Engineer: What surface does this antibody Fv cover on its target, an AlpA family transcriptional regulator from Betaproteobacteria?

The target sequence is: MSKGIFIPATLPLTGKSRWSTIQKYSPVSRETFRKLSLKGRAPRPERMGIRCTYYDNQELHRWLKDPANYQSN

The starting antibody is: VH: QVQLVQSGAEVKKPGASVKVSCKASGYTFTDNAINWVRQATGQGLEWMGGMKPNSGLTGYAQKFQGRVTMTTNTAISTAYMELSSLRSEDTAVYYCVRTGYILDGGRLFFRADPWGQGTLVTVSS VL: QSVLTQPPSASGTPGQRVTISCSGSSSNIGSYSVSWYQQLPGTAPKLLIYSNNKRPSGVPDRFSGSKSGTSASLAIGGLQSEDEADYYCAAYIYSGNLLLVFGGGTRLTVL

Computed backbone of the complex, before any changes:
């Protein structure tokens, strides 16, 4: 039986997230997100350490609020 | 073609629960959210909540918080809405609707379509 | 009480242009895209306009949408008897989760 639990969990408001966290909230696939990011229509990636890609949580929230009009800085 | 097909009409007594199903076809079920909207006879559309099948993330309207549960079975591409502690005021047609984004010209645009055919739930003593 | 305010009714004669308004606030229409739905008697709502002014495939171009500030408008040109229906505006809102809010609906009568 499913529990009737409302879970108001969101992305963290500060810091950075990897795709494994972003995926839960993303309106698009990883591939589409990467394409949008390259065009400045989704948050830009940041490399942190070897082979680790992160995205700024404030930019992710700005993007999720209005994906159609998002432009990266 | 994208299609949402809902379970049949239900008659319930006050205090009972109802579980309405919504079977999706014609798209990858986990790519989009399912929202539930109800309409009492002669009344407007009332959003109840929504759910993302890929993550299980839900959001419920405050009015229904504590009485509604939205779940999915991804193996059969089916969403469910369960409403408990039914009252006569819950008599309505219940719709599921697919919500998500399309990519057009490098931009994402939100859409809410298609809608299921609706499920009449009648609550009477 | 609906979050978005629509006139409860509208009317026109065949061939006329009719507009239906949808009034909201900075927290919905002012910040988010608007959609419009047509509901023919006894049927499920049908998407008519999304993203303020875009038509899905199969919707005639005599239907158009617009948005200014905290208000949106649906225009129906070349009014036909088949357009007699209820019309709802809606806004998709992000507040940590996905929210969809509706107007109260407008019953359009073709005279």
């Amino acid at each position: 039986m499913s529990k009737g639990i409302f879970i108001p969990a969101t992305l963290p408001l500060t810091g950075k997230s990897r795709w494994s966290t972003i995926q839960k909230y993303s309106p698009v696939s990883r591939e589409t997100f990467r394409k949008l990011s390259l065009k400045g229509r989704a948050p830009r990636p940041e490399r942190m350490g070897i082979r680790c890609t992160y995205y700024d949580n404030q930019e992710l929230h700005r993007w999720l609020k209005d994906p159609a009009n998002y432009q990266s800085n | 073609q994208v299609q949402l097909v809902q379970s049949g009409a239900e008659v319930k007594k006050p205090g009972a629960s109802v579980k309405v199903s919504c079977k999706a076809s014609g798209y990858t079920f986990t790519d989009n959210a399912i929202n539930w909207v109800r309409q009492a006879t002669g009344q407007g559309l009332e959003w109840m909540g929504g759910m993302k099948p890929n993550s299980g993330l839900t959001g419920y309207a405050q009015k229904f918080q504590g009485r509604v549960t939205m779940t999915t079975n991804t193996a059969i591409s089916t969403a469910y809405m369960e409403l408990s502690s039914l009252r006569s005021e819950d008599t309505a047609v219940y719709y599921c609707v697919r919500t998500g984004y399309i990519l057009d010209g490098g931009r994402l645009f939100f859409r809410a379509d298609p809608w299921g055919q609706g499920t009449l739930v009648t609550v009477s003593s | 009480q609906s979050v978005l305010t629509q006139p409860p009714s509208a009317s026109g004669t065949p061939g006329q242009r009719v507009t239906i308004s949808c009034s909201g606030s900075s927290s919905n229409i002012g910040s988010y895209s608007v959609s419009w739905y047509q509901q023919l008697p006894g049927t499920a709502p049908k998407l008519l306009i999304y993203s303020n002014n875009k038509r899905p495939s199969g919707v005639p171009d005599r239907f158009s949408g617009s948005k200014s500030g905290t208000s949106a408008s649906l225009a129906i040109g070349g009014l036909q008897s088949e357009d007699e229906a209820d019309y709802y505006c809606a806004a998709y809102i992000y507040s940590g989760n996905l929210l969809l809010v509706f107007g109260g609906g407008t019953r359009l009568t073709v005279l």

Analyst: It covers target residues Lys24 to Val28, along with Leu36, Arg41 and a helical patch from His61 to Ala68. Numbering is sequential along each chain, and antibody residues are marked VH or VL. All structures and outcomes here are computed predictions, not measurements.

Engineer: What comes of VH threonine 58 to tryptophan in CDR-H2, together with VH threonine 99 to arginine in CDR-H3?

Analyst: This design outperforms the start in silico and becomes the parent sequence. Neither threonine keeps a steady hold on the target, whereas VH Trp58 rests against target Tyr25 and VH Arg99 against target Pro27. The pose shifts, and among other changes VH Lys52 gains a hydrogen bond to the backbone of target Gln23, while VL Tyr32 leaves target Lys65. The longer side chains may bridge gaps, but neither can be credited alone.

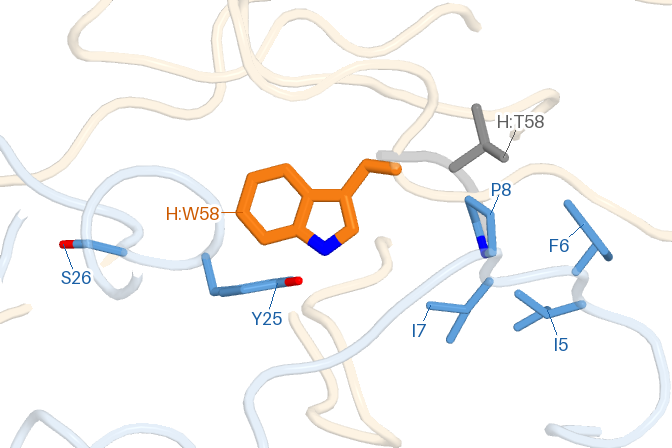
VH threonine 58 to tryptophan, with the old side chain gray, the new one orange, and target residues including Pro8 and Tyr25 blue. Each close-up shows one of several predicted models, with close polar atoms joined by dashes; some don't hold up in repeat predictions, and the text doesn't count them.

Engineer: And VH arginine 107 to proline, in CDR-H3?

Analyst: It is expected to be a far weaker binder. The arginine lies against target Arg41, despite their like charges, and hydrogen bonds to target Asn69 and the backbone of target Ala68. With proline, the antibody cannot be placed reliably. Proline restricts the backbone and lacks an amide hydrogen, so it may distort the loop.

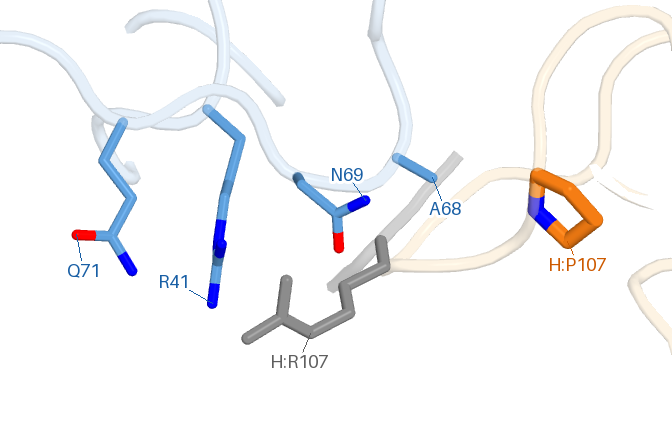
VH arginine 107 to proline, overlaid on the parent pose beside target Arg41, Ala68 and Asn69.

Engineer: What about VH leucine 103 to valine in the same loop?

Analyst: Predicted binding is about the same, so the parent sequence stays. Leucine sits against target Leu36, while the shorter valine only grazes target Thr32. That hydrophobic contact seems to contribute little.

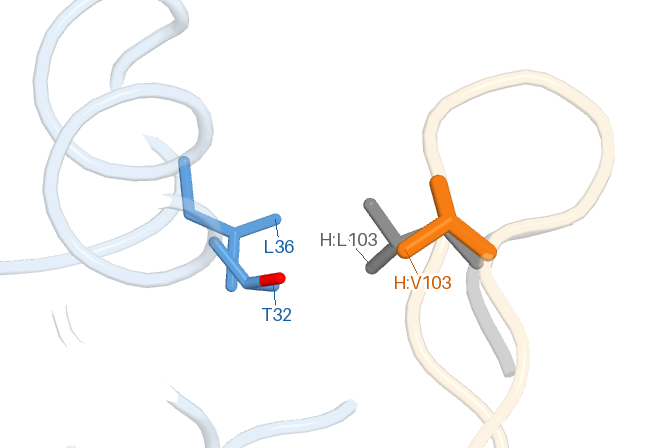
VH leucine 103 to valine, with target Thr32 and Leu36.

Engineer: How does VH asparagine 32 to aspartate fare in CDR-H1?

Analyst: It comes out level in silico and is not kept. Asparagine only brushes target Pro27, and aspartate finds no lasting partner for its charge. Elsewhere, VH Lys52 trades a hydrogen bond to the backbone of target Gln23 for one to Val28, and some packing on target Pro27 and Ser29 lapses, with no evident net cost.

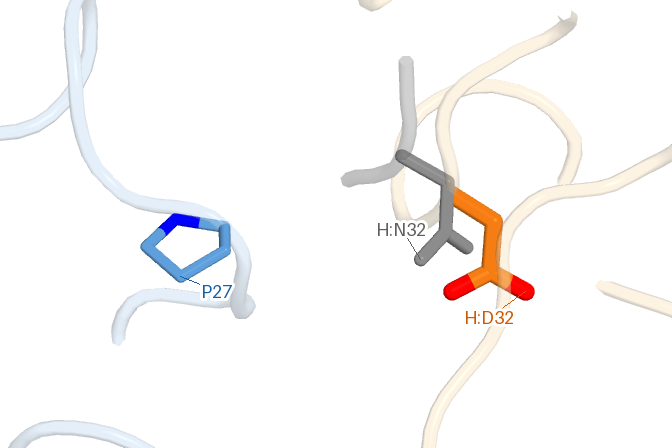
VH asparagine 32 to aspartate, with target Pro27.

Engineer: What if VH glycine 59 to serine in CDR-H2 is paired with VH leucine 108 to phenylalanine in CDR-H3?

Analyst: The pair underperforms in silico. VH position 59 skims the target around Ile7 either way. VH Leu108 touches target Val28 and Pro67, and phenylalanine adds target Pro27, Leu36 and a backbone hydrogen bond with Ala68. CDR-H2 gains some packing too, but VH Tyr60 loses target Phe6 and VL Leu98 loses target Pro27. Added bulk may unsettle neighboring contacts, though either mutation could be responsible.

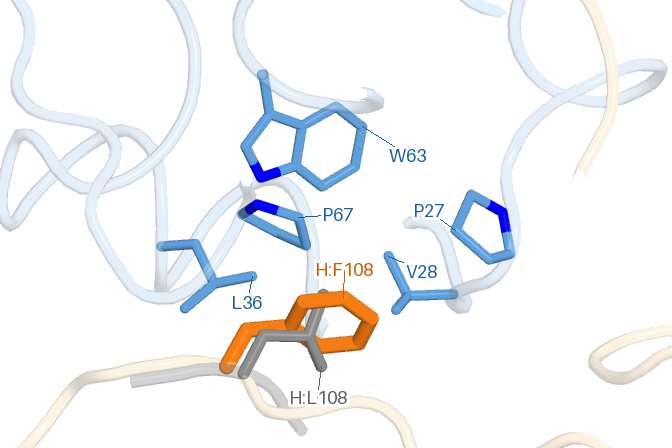
VH leucine 108 to phenylalanine, among target Pro27, Val28, Leu36, Trp63 and Pro67.

Engineer: What does VH arginine 107 to lysine do?

Analyst: Expected binding hardly changes, and arginine stays. Lysine keeps the positive charge but loses the hydrogen bonds, only skimming target Arg41, Ala68 and Asn69. Those bonds therefore look dispensable, which supports a backbone explanation for the proline result.

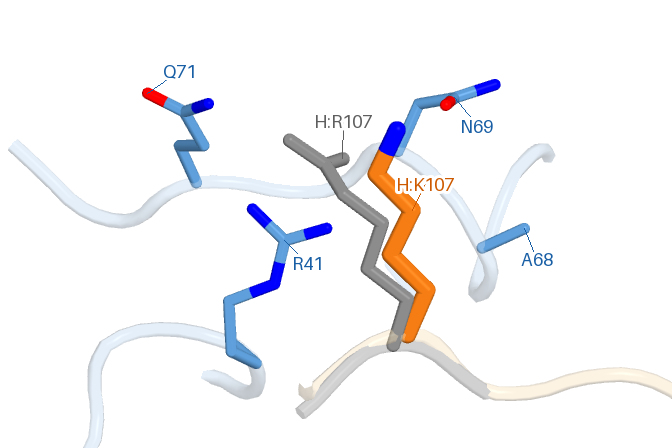
VH arginine 107 to lysine, with target Arg41, Ala68, Asn69 and Gln71.

Engineer: And VH leucine 108 to glutamate?

Analyst: That underperforms by a wide margin in silico. Leucine nestles against target Val28 and Pro67, while the glutamate design has no trustworthy pose. A likely reason is the cost of stripping water from a carboxylate to press it against a nonpolar patch.

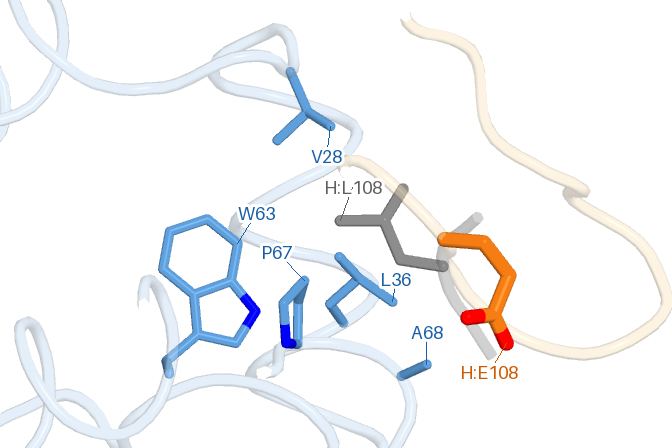
VH leucine 108 to glutamate, with target Val28, Leu36, Trp63 and Pro67.

Engineer: Further along CDR-H3, what about VH phenylalanine 110 to tyrosine?

Analyst: This is expected to be a stronger binder, and it becomes the parent sequence. The ring still lies against target Pro27 and Pro67, and now there is a hydrogen bond to the backbone of target Leu64. The hydroxyl plausibly adds a polar anchor without sacrificing packing. Among the surrounding changes, VL Tyr32 returns to target Lys65 and VH Arg99 leaves target Pro27.

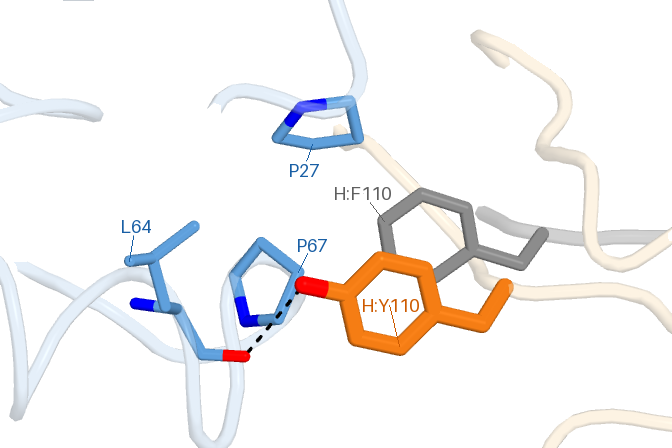
VH phenylalanine 110 to tyrosine, with target Pro27, Leu64 and Pro67.

Engineer: What follows from VH tyrosine 110 to serine?

Analyst: A weaker binder is expected. Serine loses both target prolines and the bond to target Leu64, and contacts gained by VH Arg107 and VH Leu108 do not compensate. A hydroxyl apparently helps here only with a ring to fill the space and carry it within reach.

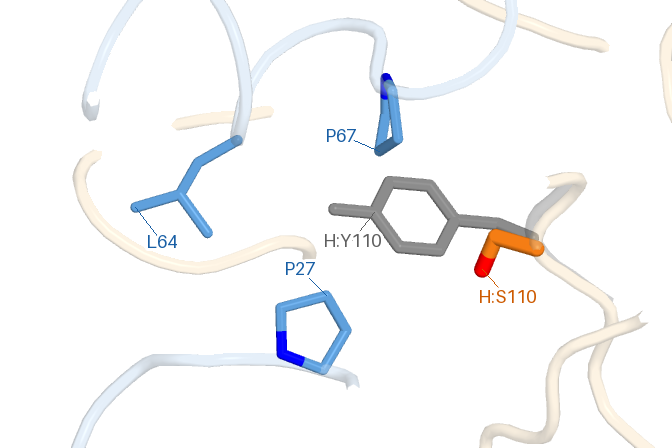
VH tyrosine 110 to serine, with target Pro27, Leu64 and Pro67.

Engineer: Next door, how does VH phenylalanine 109 to tryptophan do?

Analyst: It underperforms the parent sequence in silico. Either ring rests on target Ala68, and VH Arg107 gains a hydrogen bond to target Asn69, so the contacts do not explain the decline.

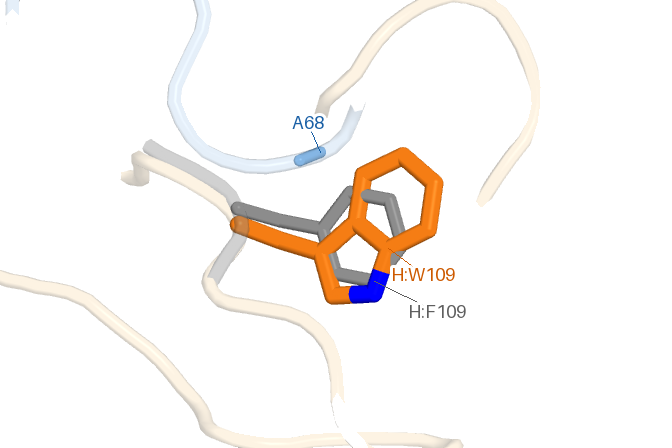
VH phenylalanine 109 to tryptophan, with target Ala68.

Engineer: What about VL tyrosine 92 to histidine, in CDR-L3?

Analyst: It outperforms in silico and is carried forward in the parent sequence. Neither residue steadily touches the target. Over in CDR-H2, VH Leu57 moves from target Tyr25 to Pro8, while VH Trp58 settles against target Tyr25 and hydrogen bonds to the backbone of target Lys24. The benefit may be indirect, through how the antibody sits.

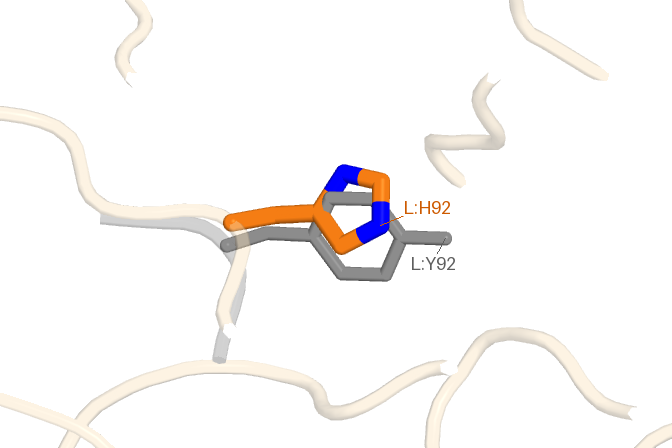
VL tyrosine 92 to histidine, with no target residue near enough to draw.

Engineer: Suppose VH leucine 103 to phenylalanine comes with VH leucine 108 to isoleucine?

Analyst: That design is expected to be a much weaker binder. VH position 103 loses its faint touch on target Thr32 and Leu36. VH Ile108 keeps leucine's contacts with target Val28, Leu36, Pro67 and Ala68, while VH Ser55 loses a hydrogen bond to the backbone of target Lys24. These modest changes do not account for so large a drop, and the two mutations cannot be separated.

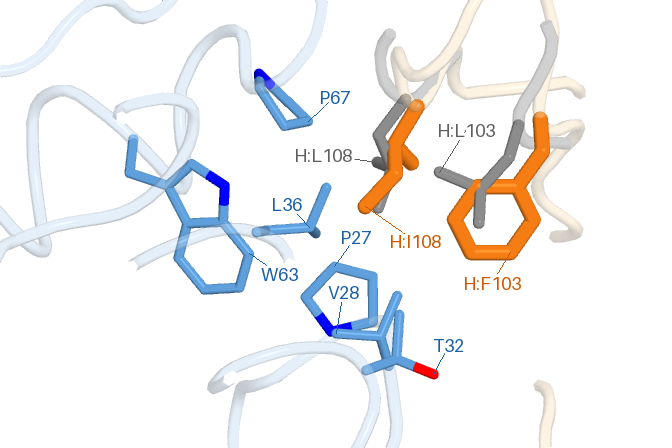
VH leucine 103 to phenylalanine and VH leucine 108 to isoleucine, with target Val28, Thr32, Leu36 and Pro67.

Engineer: How does VH arginine 107 to lysine fare on the current parent sequence?

Analyst: Again it roughly ties in silico and is not adopted. This time lysine stays against target Arg41 and Ala68, still close to a like charge, but lacks arginine's hydrogen bond to the backbone of target Ala68. That bond again seems to matter little.

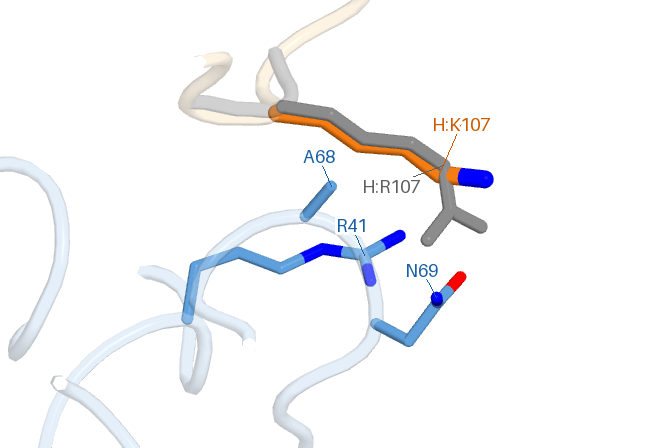
VH arginine 107 to lysine, with target Arg41, Ala68 and Asn69.

Engineer: And VL tyrosine 32 to phenylalanine, in CDR-L1?

Analyst: Predicted binding is essentially unchanged, so tyrosine remains. Both rings lie against target Lys65, suggesting that the ring supplies the contact and the hydroxyl is optional.

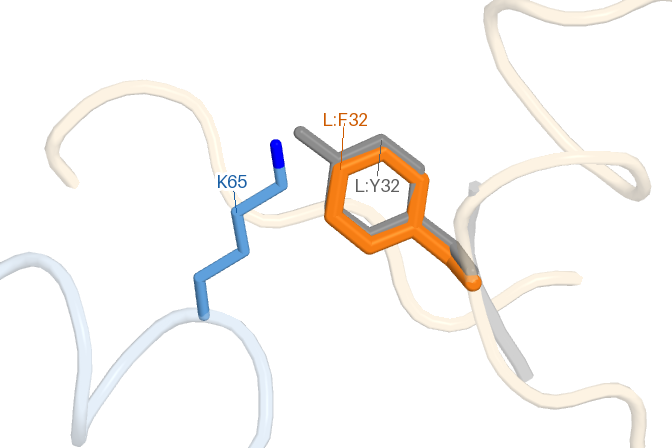
VL tyrosine 32 to phenylalanine, with target Lys65.

Engineer: What happens with VH tyrosine 101 to threonine, in CDR-H3?

Analyst: It outperforms the parent sequence in silico and replaces it. Both side chains meet target Pro27 and Val28, so the contacts leave the gain unexplained. Perhaps the compact threonine supplies enough packing with less crowding.

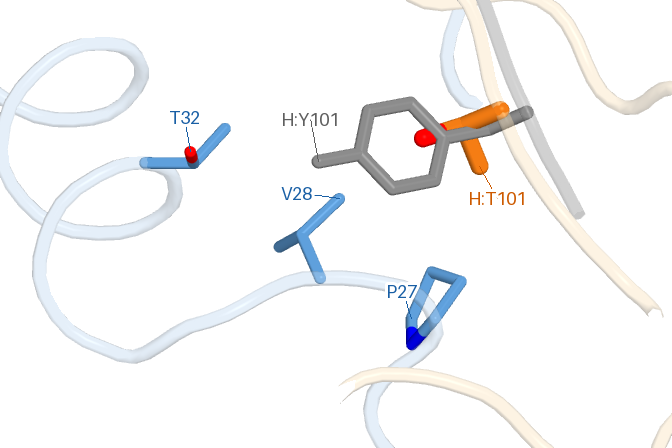
VH tyrosine 101 to threonine, with target Pro27, Val28 and Thr32.

Engineer: Which design is best overall?

Analyst: The one carrying VH Trp58, VH Arg99, VH Thr101, VH Tyr110 and VL His92. It is expected to be a far stronger binder than the start, and its interface is modelled with confidence.

Its sequence is: VH: QVQLVQSGAEVKKPGASVKVSCKASGYTFTDNAINWVRQATGQGLEWMGGMKPNSGLWGYAQKFQGRVTMTTNTAISTAYMELSSLRSEDTAVYYCVRRGTILDGGRLFYRADPWGQGTLVTVSS VL: QSVLTQPPSASGTPGQRVTISCSGSSSNIGSYSVSWYQQLPGTAPKLLIYSNNKRPSGVPDRFSGSKSGTSASLAIGGLQSEDEADYYCAAHIYSGNLLLVFGGGTRLTVL

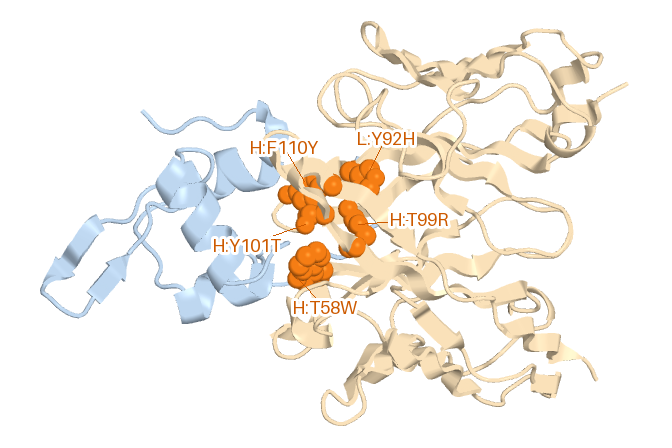
The whole final complex, with the target pale blue, the antibody pale orange and the mutated side chains as orange spheres.

Engineer: So what does this target want from a binder?

Analyst: The predictions favor a CDR-H3 that covers the nonpolar patch of target Pro27, Val28, Leu36 and Pro67. That means leucine at VH 108, a compact threonine at VH 101, and tyrosine at VH 110, whose hydroxyl reaches the backbone of target Leu64. Phenylalanine suits VH 109, against target Ala68.

Around that core, they favor VH Trp58 against target Tyr25, introduced together with VH Arg99, and histidine at VL 92, away from direct contact. VH Lys52, VH Tyr60 and VH Gln62 hydrogen bond to the target's backbone, and VL Tyr94 engages target His61, though no mutation tests these. Arginine or lysine serves at VH 107, and tyrosine or phenylalanine at VL 32.

The predictions argue most strongly against proline at VH 107, glutamate at VH 108, and VH Phe103 combined with VH Ile108. They also disfavor serine at VH 110, tryptophan at VH 109, and VH Ser59 combined with VH Phe108.